Arginine dominates this site on the HPF/RaiA family ribosome-associated protein from a Deltaproteobacteria bacterium, recurring across a largely helical surface. The binder is a 65-residue minibinder. All structures and binding outcomes here are computed predictions rather than experimental measurements.

Target sequence: MPIPTEITFHEIPHSDSVEAAIHRWVARLEHVHDRIIRCMVKIEQPHKSHRQGREFEIHVVLEWWGENIASSRHRHEDIYVAIADAFRASRRQLLHQRDTRRDFVKAPGTVRHVTNM

Starting binder: PPEPSEEELERLYDQADRAILEVKRGVSPARYREIIRLYEELVRKYPGVRSFRLVLAELRALERQ

Predicted starting complex, target first:
Amino acid sequence: MPIPTEITFHEIPHSDSVEAAIHRWVARLEHVHDRIIRCMVKIEQPHKSHRQGREFEIHVVLEWWGENIASSRHRHEDIYVAIADAFRASRRQLLHQRDTRRDFVKAPGTVRHVTNM
Amino acid sequence: PPEPSEEELERLYDQADRAILEVKRGVSPARYREIIRLYEELVRKYPGVRSFRLVLAELRALERQ
């Protein structure tokens, strides 16, 4: 069953192509975790009236079983790149949270790489 | 059959994403057919995986334009 997804085009025109791209990305998440409750996507262009800020901002929120939430926000001039970056980051958050749950702290003397945590 | 690992899925999706973006930007789809064949095999092996079917449908639709 498809993940319930809410897409908001905030003060920008709706696009069927953008919606299709989002749904394609959402379908990929169905294999990362089959208990994803819902996905919320907000699309904005926060500085569209400024000559220096014509980027799209994509906010992706994923909720899954156990009150777990992954949230990402990415900006890019190309809306499809911003969407891809936001969903890739959300997917990595899902994977990281799942993997961290299964990892035990190693015995003393084991080097742990905590570069992004 | 055993599902692909999360790392393998990421590689498969990244490959398709790059190809789709290139086609949308007017780049020739020569490598494109290799990716279509790959996803045809994925859909055959994992027919219940909706994301594979959606990617394949998008790849085929863009190839026809």

The binder lays helices 1 and 3 against the site. Each round makes substitutions in the working design, the best binder so far, and is judged against it.

## Round 1

In p.Glu3Ile+p.Lys45Arg, neither original residue, in a loop and helix 2 respectively, holds a steady target contact. The pair is expected to help and becomes the working design. Ile3 rests against target His31, while Arg45 makes no lasting contact. The added nonpolar packing may explain the gain, though neither substitution is tested alone.

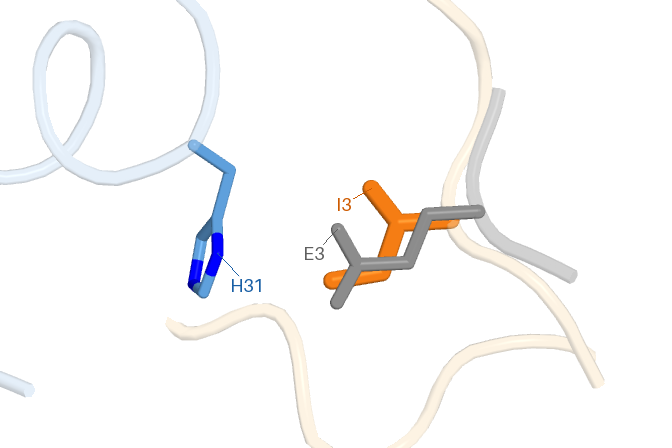
p.Glu3Ile near target His31, with the old side chain gray, the new one orange and target residues blue. Dashes in these pictures mark polar contacts in a single prediction; the text counts only contacts that most of the models share.

## Round 2

p.Leu9Phe+p.Arg50Gln replaces a helix 1 leucine lying against target His31 and Val32, and a helix 3 arginine salt-bridged to target Glu30. This is expected to hurt badly, and no reliable binding mode emerges. Phenylalanine may crowd the site, and glutamine cannot form the ion pair.

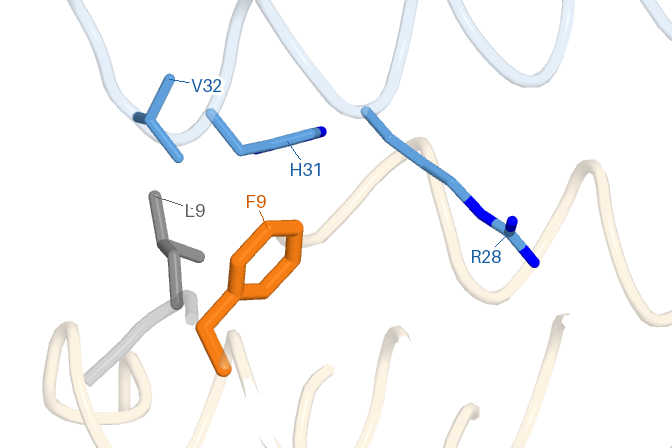
p.Leu9Phe beside target Arg28, His31 and Val32.

## Round 3

p.Tyr13Met+p.Asp17Val alters helix 1, where Tyr13 leans on target Arg28 and Asp17 pairs with target Arg28 and Arg88. The prediction is that it hurts severely, leaving the binder's placement uncertain. Removing an acid from between two arginines is a plausible cause, but the lost aromatic ring could contribute.

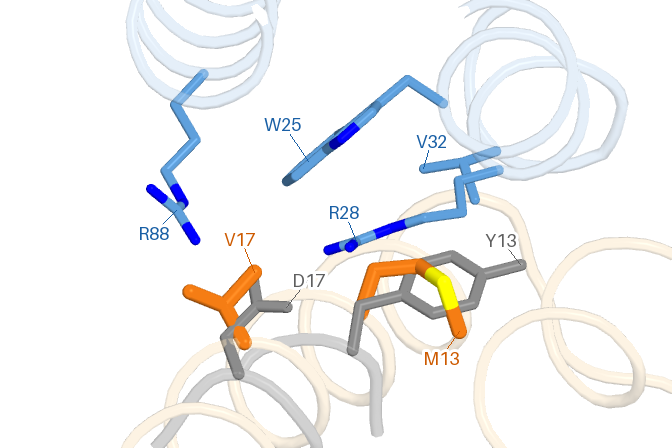
p.Tyr13Met+p.Asp17Val overlaid on the earlier pose, with target Trp25, Arg28, Val32 and Arg88.

## Round 4

p.Arg50Ser changes only the binder's partner for target Glu30. That alone is expected to hurt greatly, with no dependable docking. Serine is short and neutral, so the missing salt bridge is the likely reason.

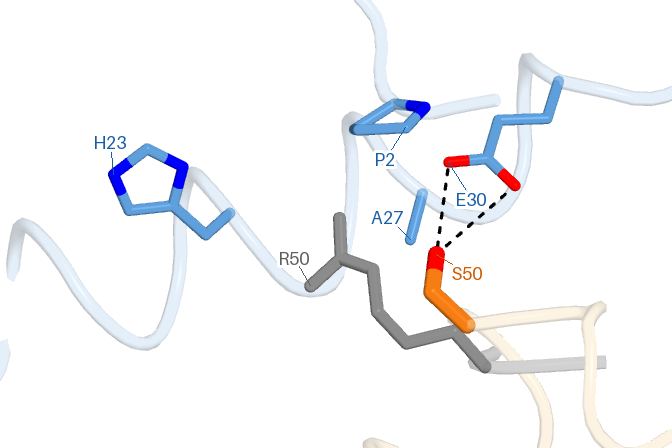
p.Arg50Ser with target Pro2, His23, Ala27 and Glu30.

## Round 5

p.Asp17Lys reverses the charge that bridges target Arg28 and Arg88. The reversal is expected to hurt heavily, and the complex cannot be modelled with confidence. Lysine probably turns attraction to these arginines into repulsion.

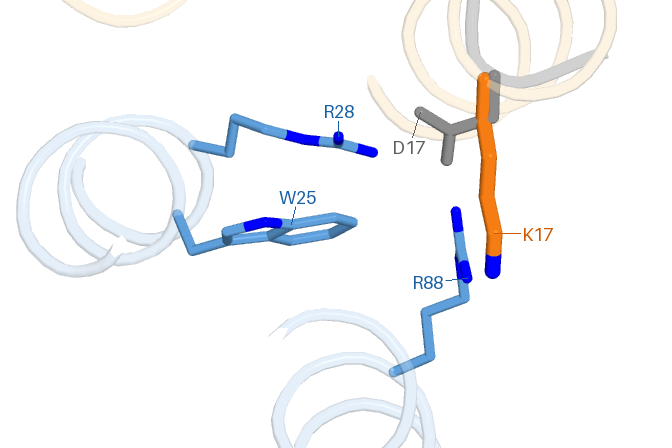
p.Asp17Lys overlaid on the earlier pose, with target Trp25, Arg28 and Arg88.

## Round 6

In p.Glu10Lys+p.Ser51Ala, the helix 1 glutamate lies along target Arg91 and salt-bridges it, while the helix 3 serine sits against target Ala27 and Arg28. Together they are expected to hurt sharply, and no convincing pose remains. A positive charge facing Arg91 is the likelier culprit, since the alanine removes only a hydroxyl.

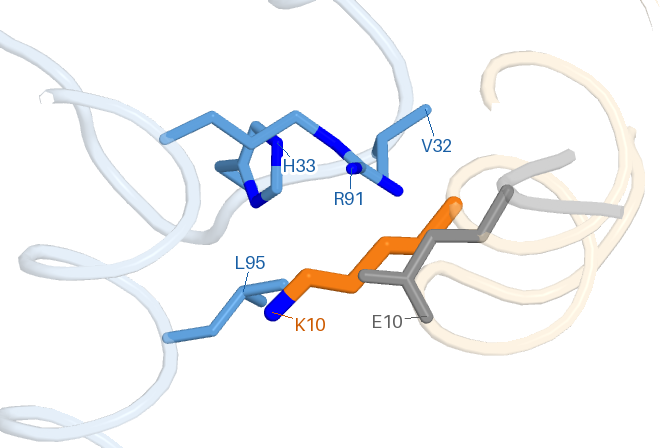
p.Glu10Lys overlaid on the earlier pose, with target Val32, His33, Arg91 and Leu95.

## Round 7

p.Glu10Arg+p.Val49Thr again replaces the partner of target Arg91, along with a loop valine touching target His31. This too is expected to hurt badly, with the docking unresolved. Two basic replacements with similar results suggest charge repulsion at position 10, although neither is isolated.

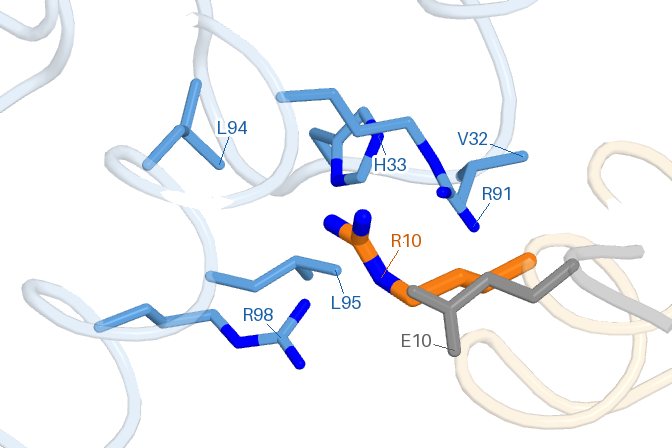
p.Glu10Arg overlaid on the earlier pose, with target Arg91, Leu95 and Arg98.

## Round 8

p.Arg50Gln, now by itself, replaces the arginine paired with target Glu30. It is expected to hurt greatly, again without a trustworthy pose. A longer polar side chain does no better than serine, which points to a need for positive charge. This substitution could account for round 2, leaving the effect of Phe9 unknown.

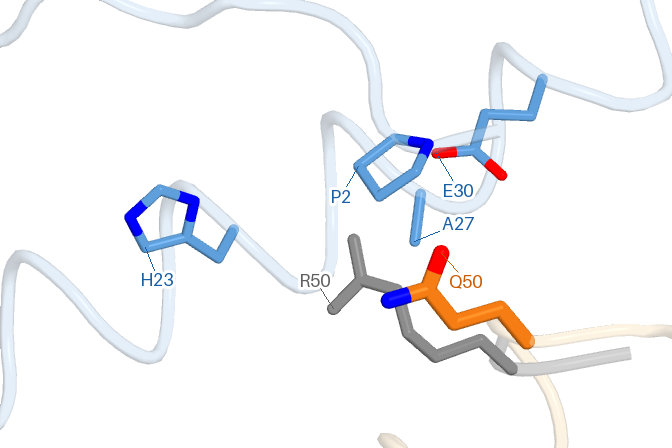
p.Arg50Gln with target Pro2, His23, Ala27 and Glu30.

## Round 9

p.Asp17Glu adds one methylene to the acid that pairs with target Arg28 and Arg88. This is expected to help substantially, and the working design takes it up.

Glu17 pairs with target Arg24 instead. Binder Glu10 and Asp14 both gain salt bridges to target Arg28, and binder Ile20 settles against Arg24, while Ile3 leaves target His31. The extra reach apparently lets the acids of helix 1 spread more effectively over the arginines.

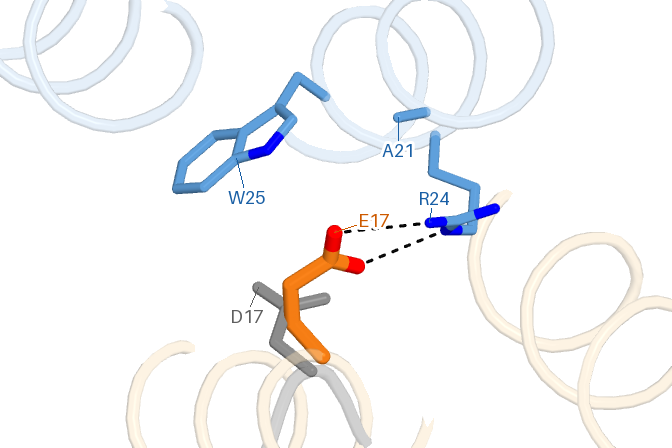
p.Asp17Glu with target Ala21, Arg24 and Trp25, the old binder overlaid on the new pose.

## Round 10

p.Glu17Tyr+p.Arg25Glu changes two salt-bridging residues of helix 1, the partners of target Arg24 and Asp78 respectively. The combination is expected to hurt severely and yields no credible complex. Tyrosine is bulky and uncharged, and Glu25 could repel Asp78, so either may be responsible.

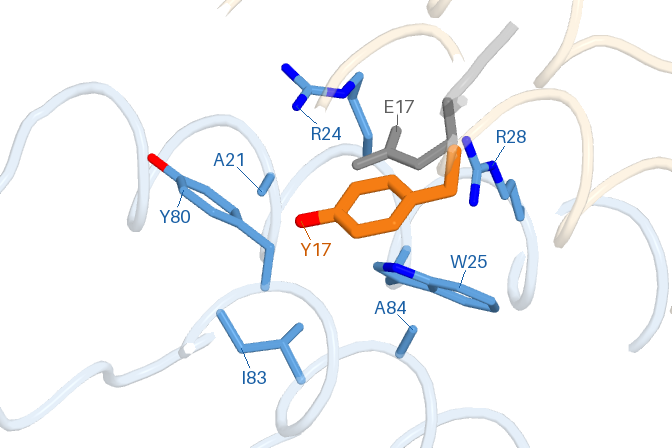
p.Glu17Tyr among target Arg24, Trp25, Arg28 and Tyr80.

## Round 11

p.Lys24Glu replaces a helix 1 lysine that hydrogen-bonds to target Ser17. According to the prediction it hurts a great deal, and the pose becomes unreliable. Glutamate cannot donate a hydrogen bond as lysine does, but that one contact hardly explains so large an effect.

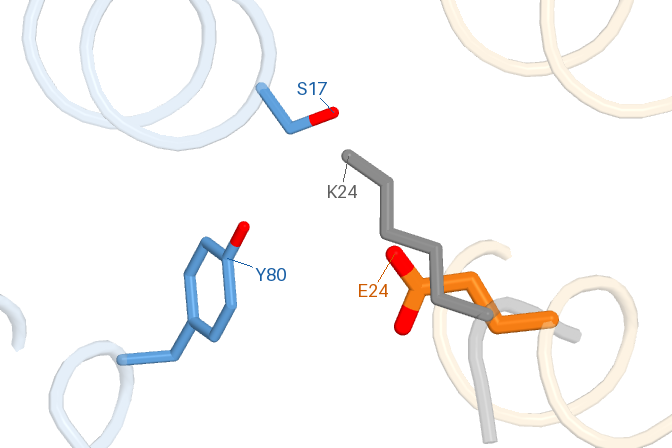
p.Lys24Glu near target Ser17 and Tyr80.

## Round 12

p.Ser51Ala+p.Glu58Thr acts on helix 3, where Ser51 now contacts target Ala27 and Glu58 only grazes target Arg24. The two are expected to help, and both are carried forward.

Ala51 fits against target Ala27 and Arg28, Thr58 hydrogen-bonds to Arg24, and binder Leu54 gains target His23. Binder Leu21, Arg25 and Val49 lose their contacts with target Tyr80, Asp78 and His31 respectively. Smaller side chains may seat helix 3 more closely, though the credit cannot be divided. Alanine's presence here also strengthens the case against Lys10 in round 6.

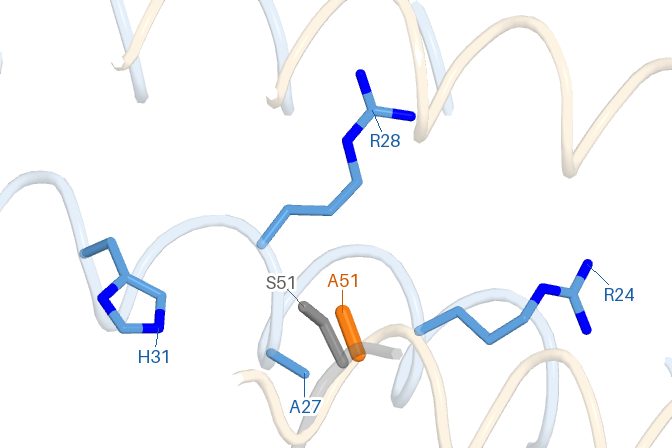
p.Ser51Ala with target Arg24, Ala27, Arg28 and His31.

## Round 13

In p.Glu6Leu+p.Arg50Glu, Glu6 of helix 1 starts out salt-bridged to target Arg98, while Arg50 touches target Pro2 and pairs with Glu30. The change is expected to hurt considerably. Leu6 meets target Val32, and binder Ile3 and Val49 regain target His31, but Glu50 sits near the like charge of Glu30. The added packing seemingly cannot offset that repulsion and the lost salt bridges.

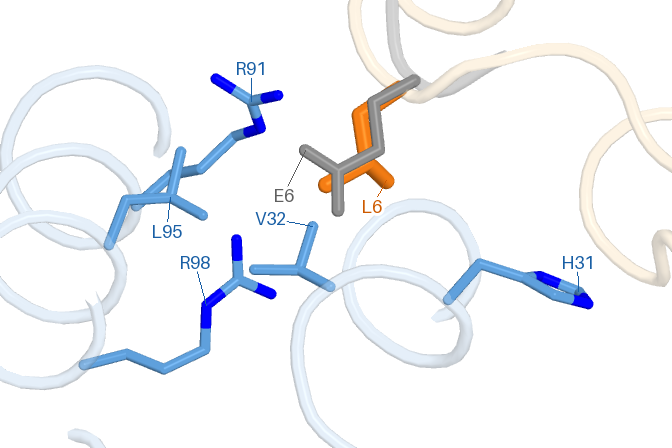
p.Glu6Leu with target His31, Val32, Leu95 and Arg98.

## Round 14

p.Val49Leu enlarges a loop residue that only brushes target His31. It is expected to make little difference and is not kept. Leucine does lie against the histidine, but this peripheral contact seems to add little.

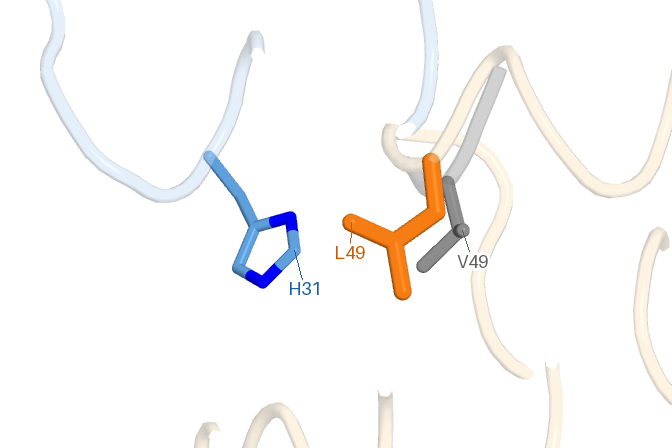
p.Val49Leu beside target His31.

## Round 15

p.Gly48Val adds a side chain at the neighboring loop position, also in marginal contact with target His31. Predicted binding is essentially unchanged, so glycine stays. Valine still hardly reaches the histidine, probably leaving it little to contribute.

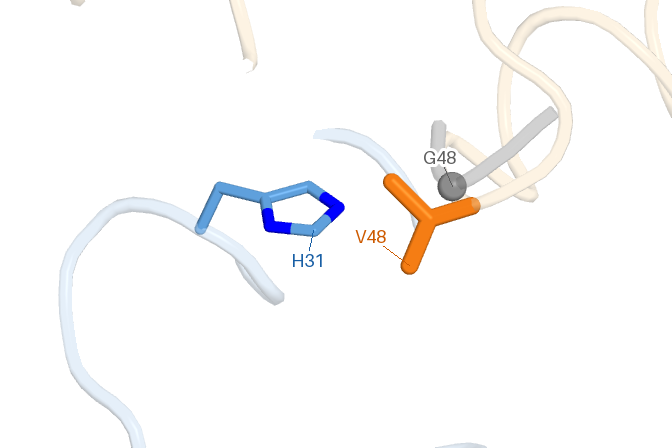
p.Gly48Val beside target His31.

## Round 16

p.Glu10Gln+p.Val55Ile replaces the acid now bridging target Arg28 and Arg91, and a helix 3 valine that skims target Arg24. These are expected to hurt badly, with no well-defined pose. Glutamine keeps glutamate's shape but not its charge, suggesting that the charge matters, although crowding by Ile55 cannot be excluded.

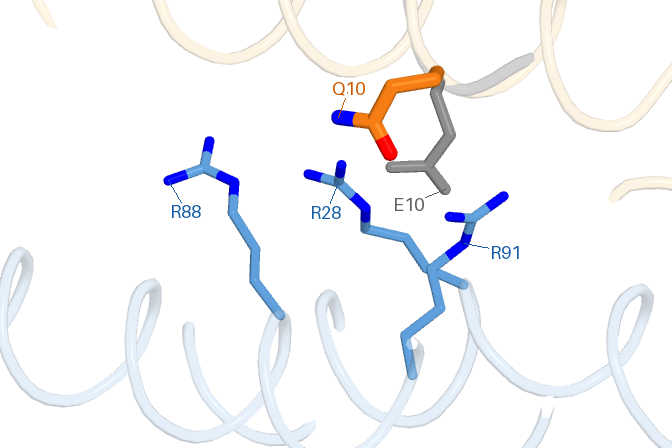
p.Glu10Gln overlaid on the earlier pose, with target Arg28, Arg88 and Arg91.

## Round 17

p.Tyr13Leu+p.Val55Ala trims the tyrosine resting on target Arg28 and the valine at the edge of target Arg24. The pair is expected neither to help nor to hurt appreciably, and the working design stands. Leu13 still lies on Arg28 and Ala55 remains marginal, while binder Glu17 and Val49 pick up target Trp25 and His31 respectively. An aromatic ring appears dispensable at position 13, which casts more suspicion on Val17 in round 3.

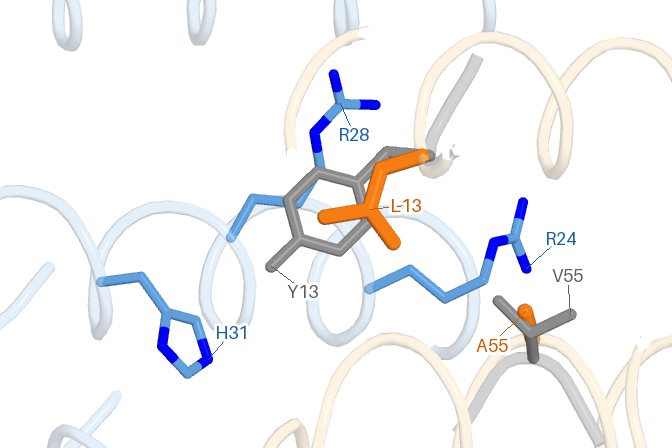
p.Tyr13Leu+p.Val55Ala with target Arg24, Arg28 and His31.

## The resulting design

The best design is that of round 12, carrying p.Glu3Ile+p.Asp17Glu+p.Lys45Arg+p.Ser51Ala+p.Glu58Thr. It is predicted to bind far better than the starting binder, through a confidently modelled interface.

Final binder: PPIPSEEELERLYDQAERAILEVKRGVSPARYREIIRLYEELVRRYPGVRAFRLVLATLRALERQ

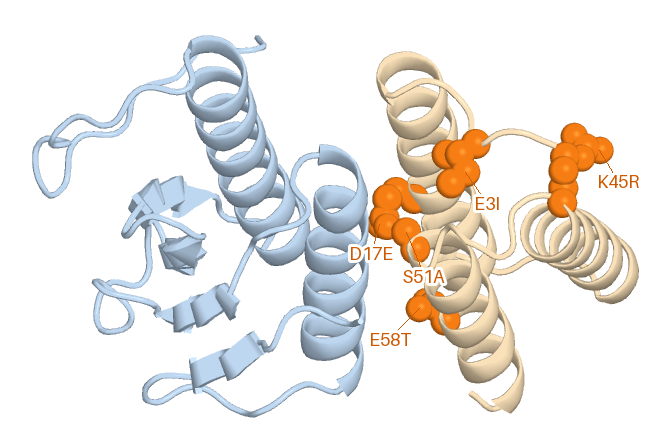
The final complex, with the target pale blue, the binder pale orange and side chains that differ from the start as orange spheres.

## What the target wants

The predictions favor a stripe of acids along binder helix 1: Glu6 for target Arg98, Glu10 for Arg28 and Arg91, Asp14 for Arg28 and Arg88, and Glu17 for Arg24. Glutamate is strongly preferred to aspartate at position 17. Positions 6 and 14 rest mainly on modelled contacts, since neither is changed alone. Helix 3 needs the opposite charge at position 50, with arginine facing target Glu30.

Nonpolar packing surrounds these ion pairs: binder Leu9 on target His31, tyrosine or leucine at 13 on Arg28, and Ile20 and Leu54 on Arg24. The small Ala51 and the hydrogen-bonding Thr58 are favored as a pair.

The predictions argue against giving up the acid at 10 or 17, replacing Arg50 with a neutral or acidic residue, or making Lys24 acidic. Extra bulk at loop positions 48 and 49 brings no expected gain.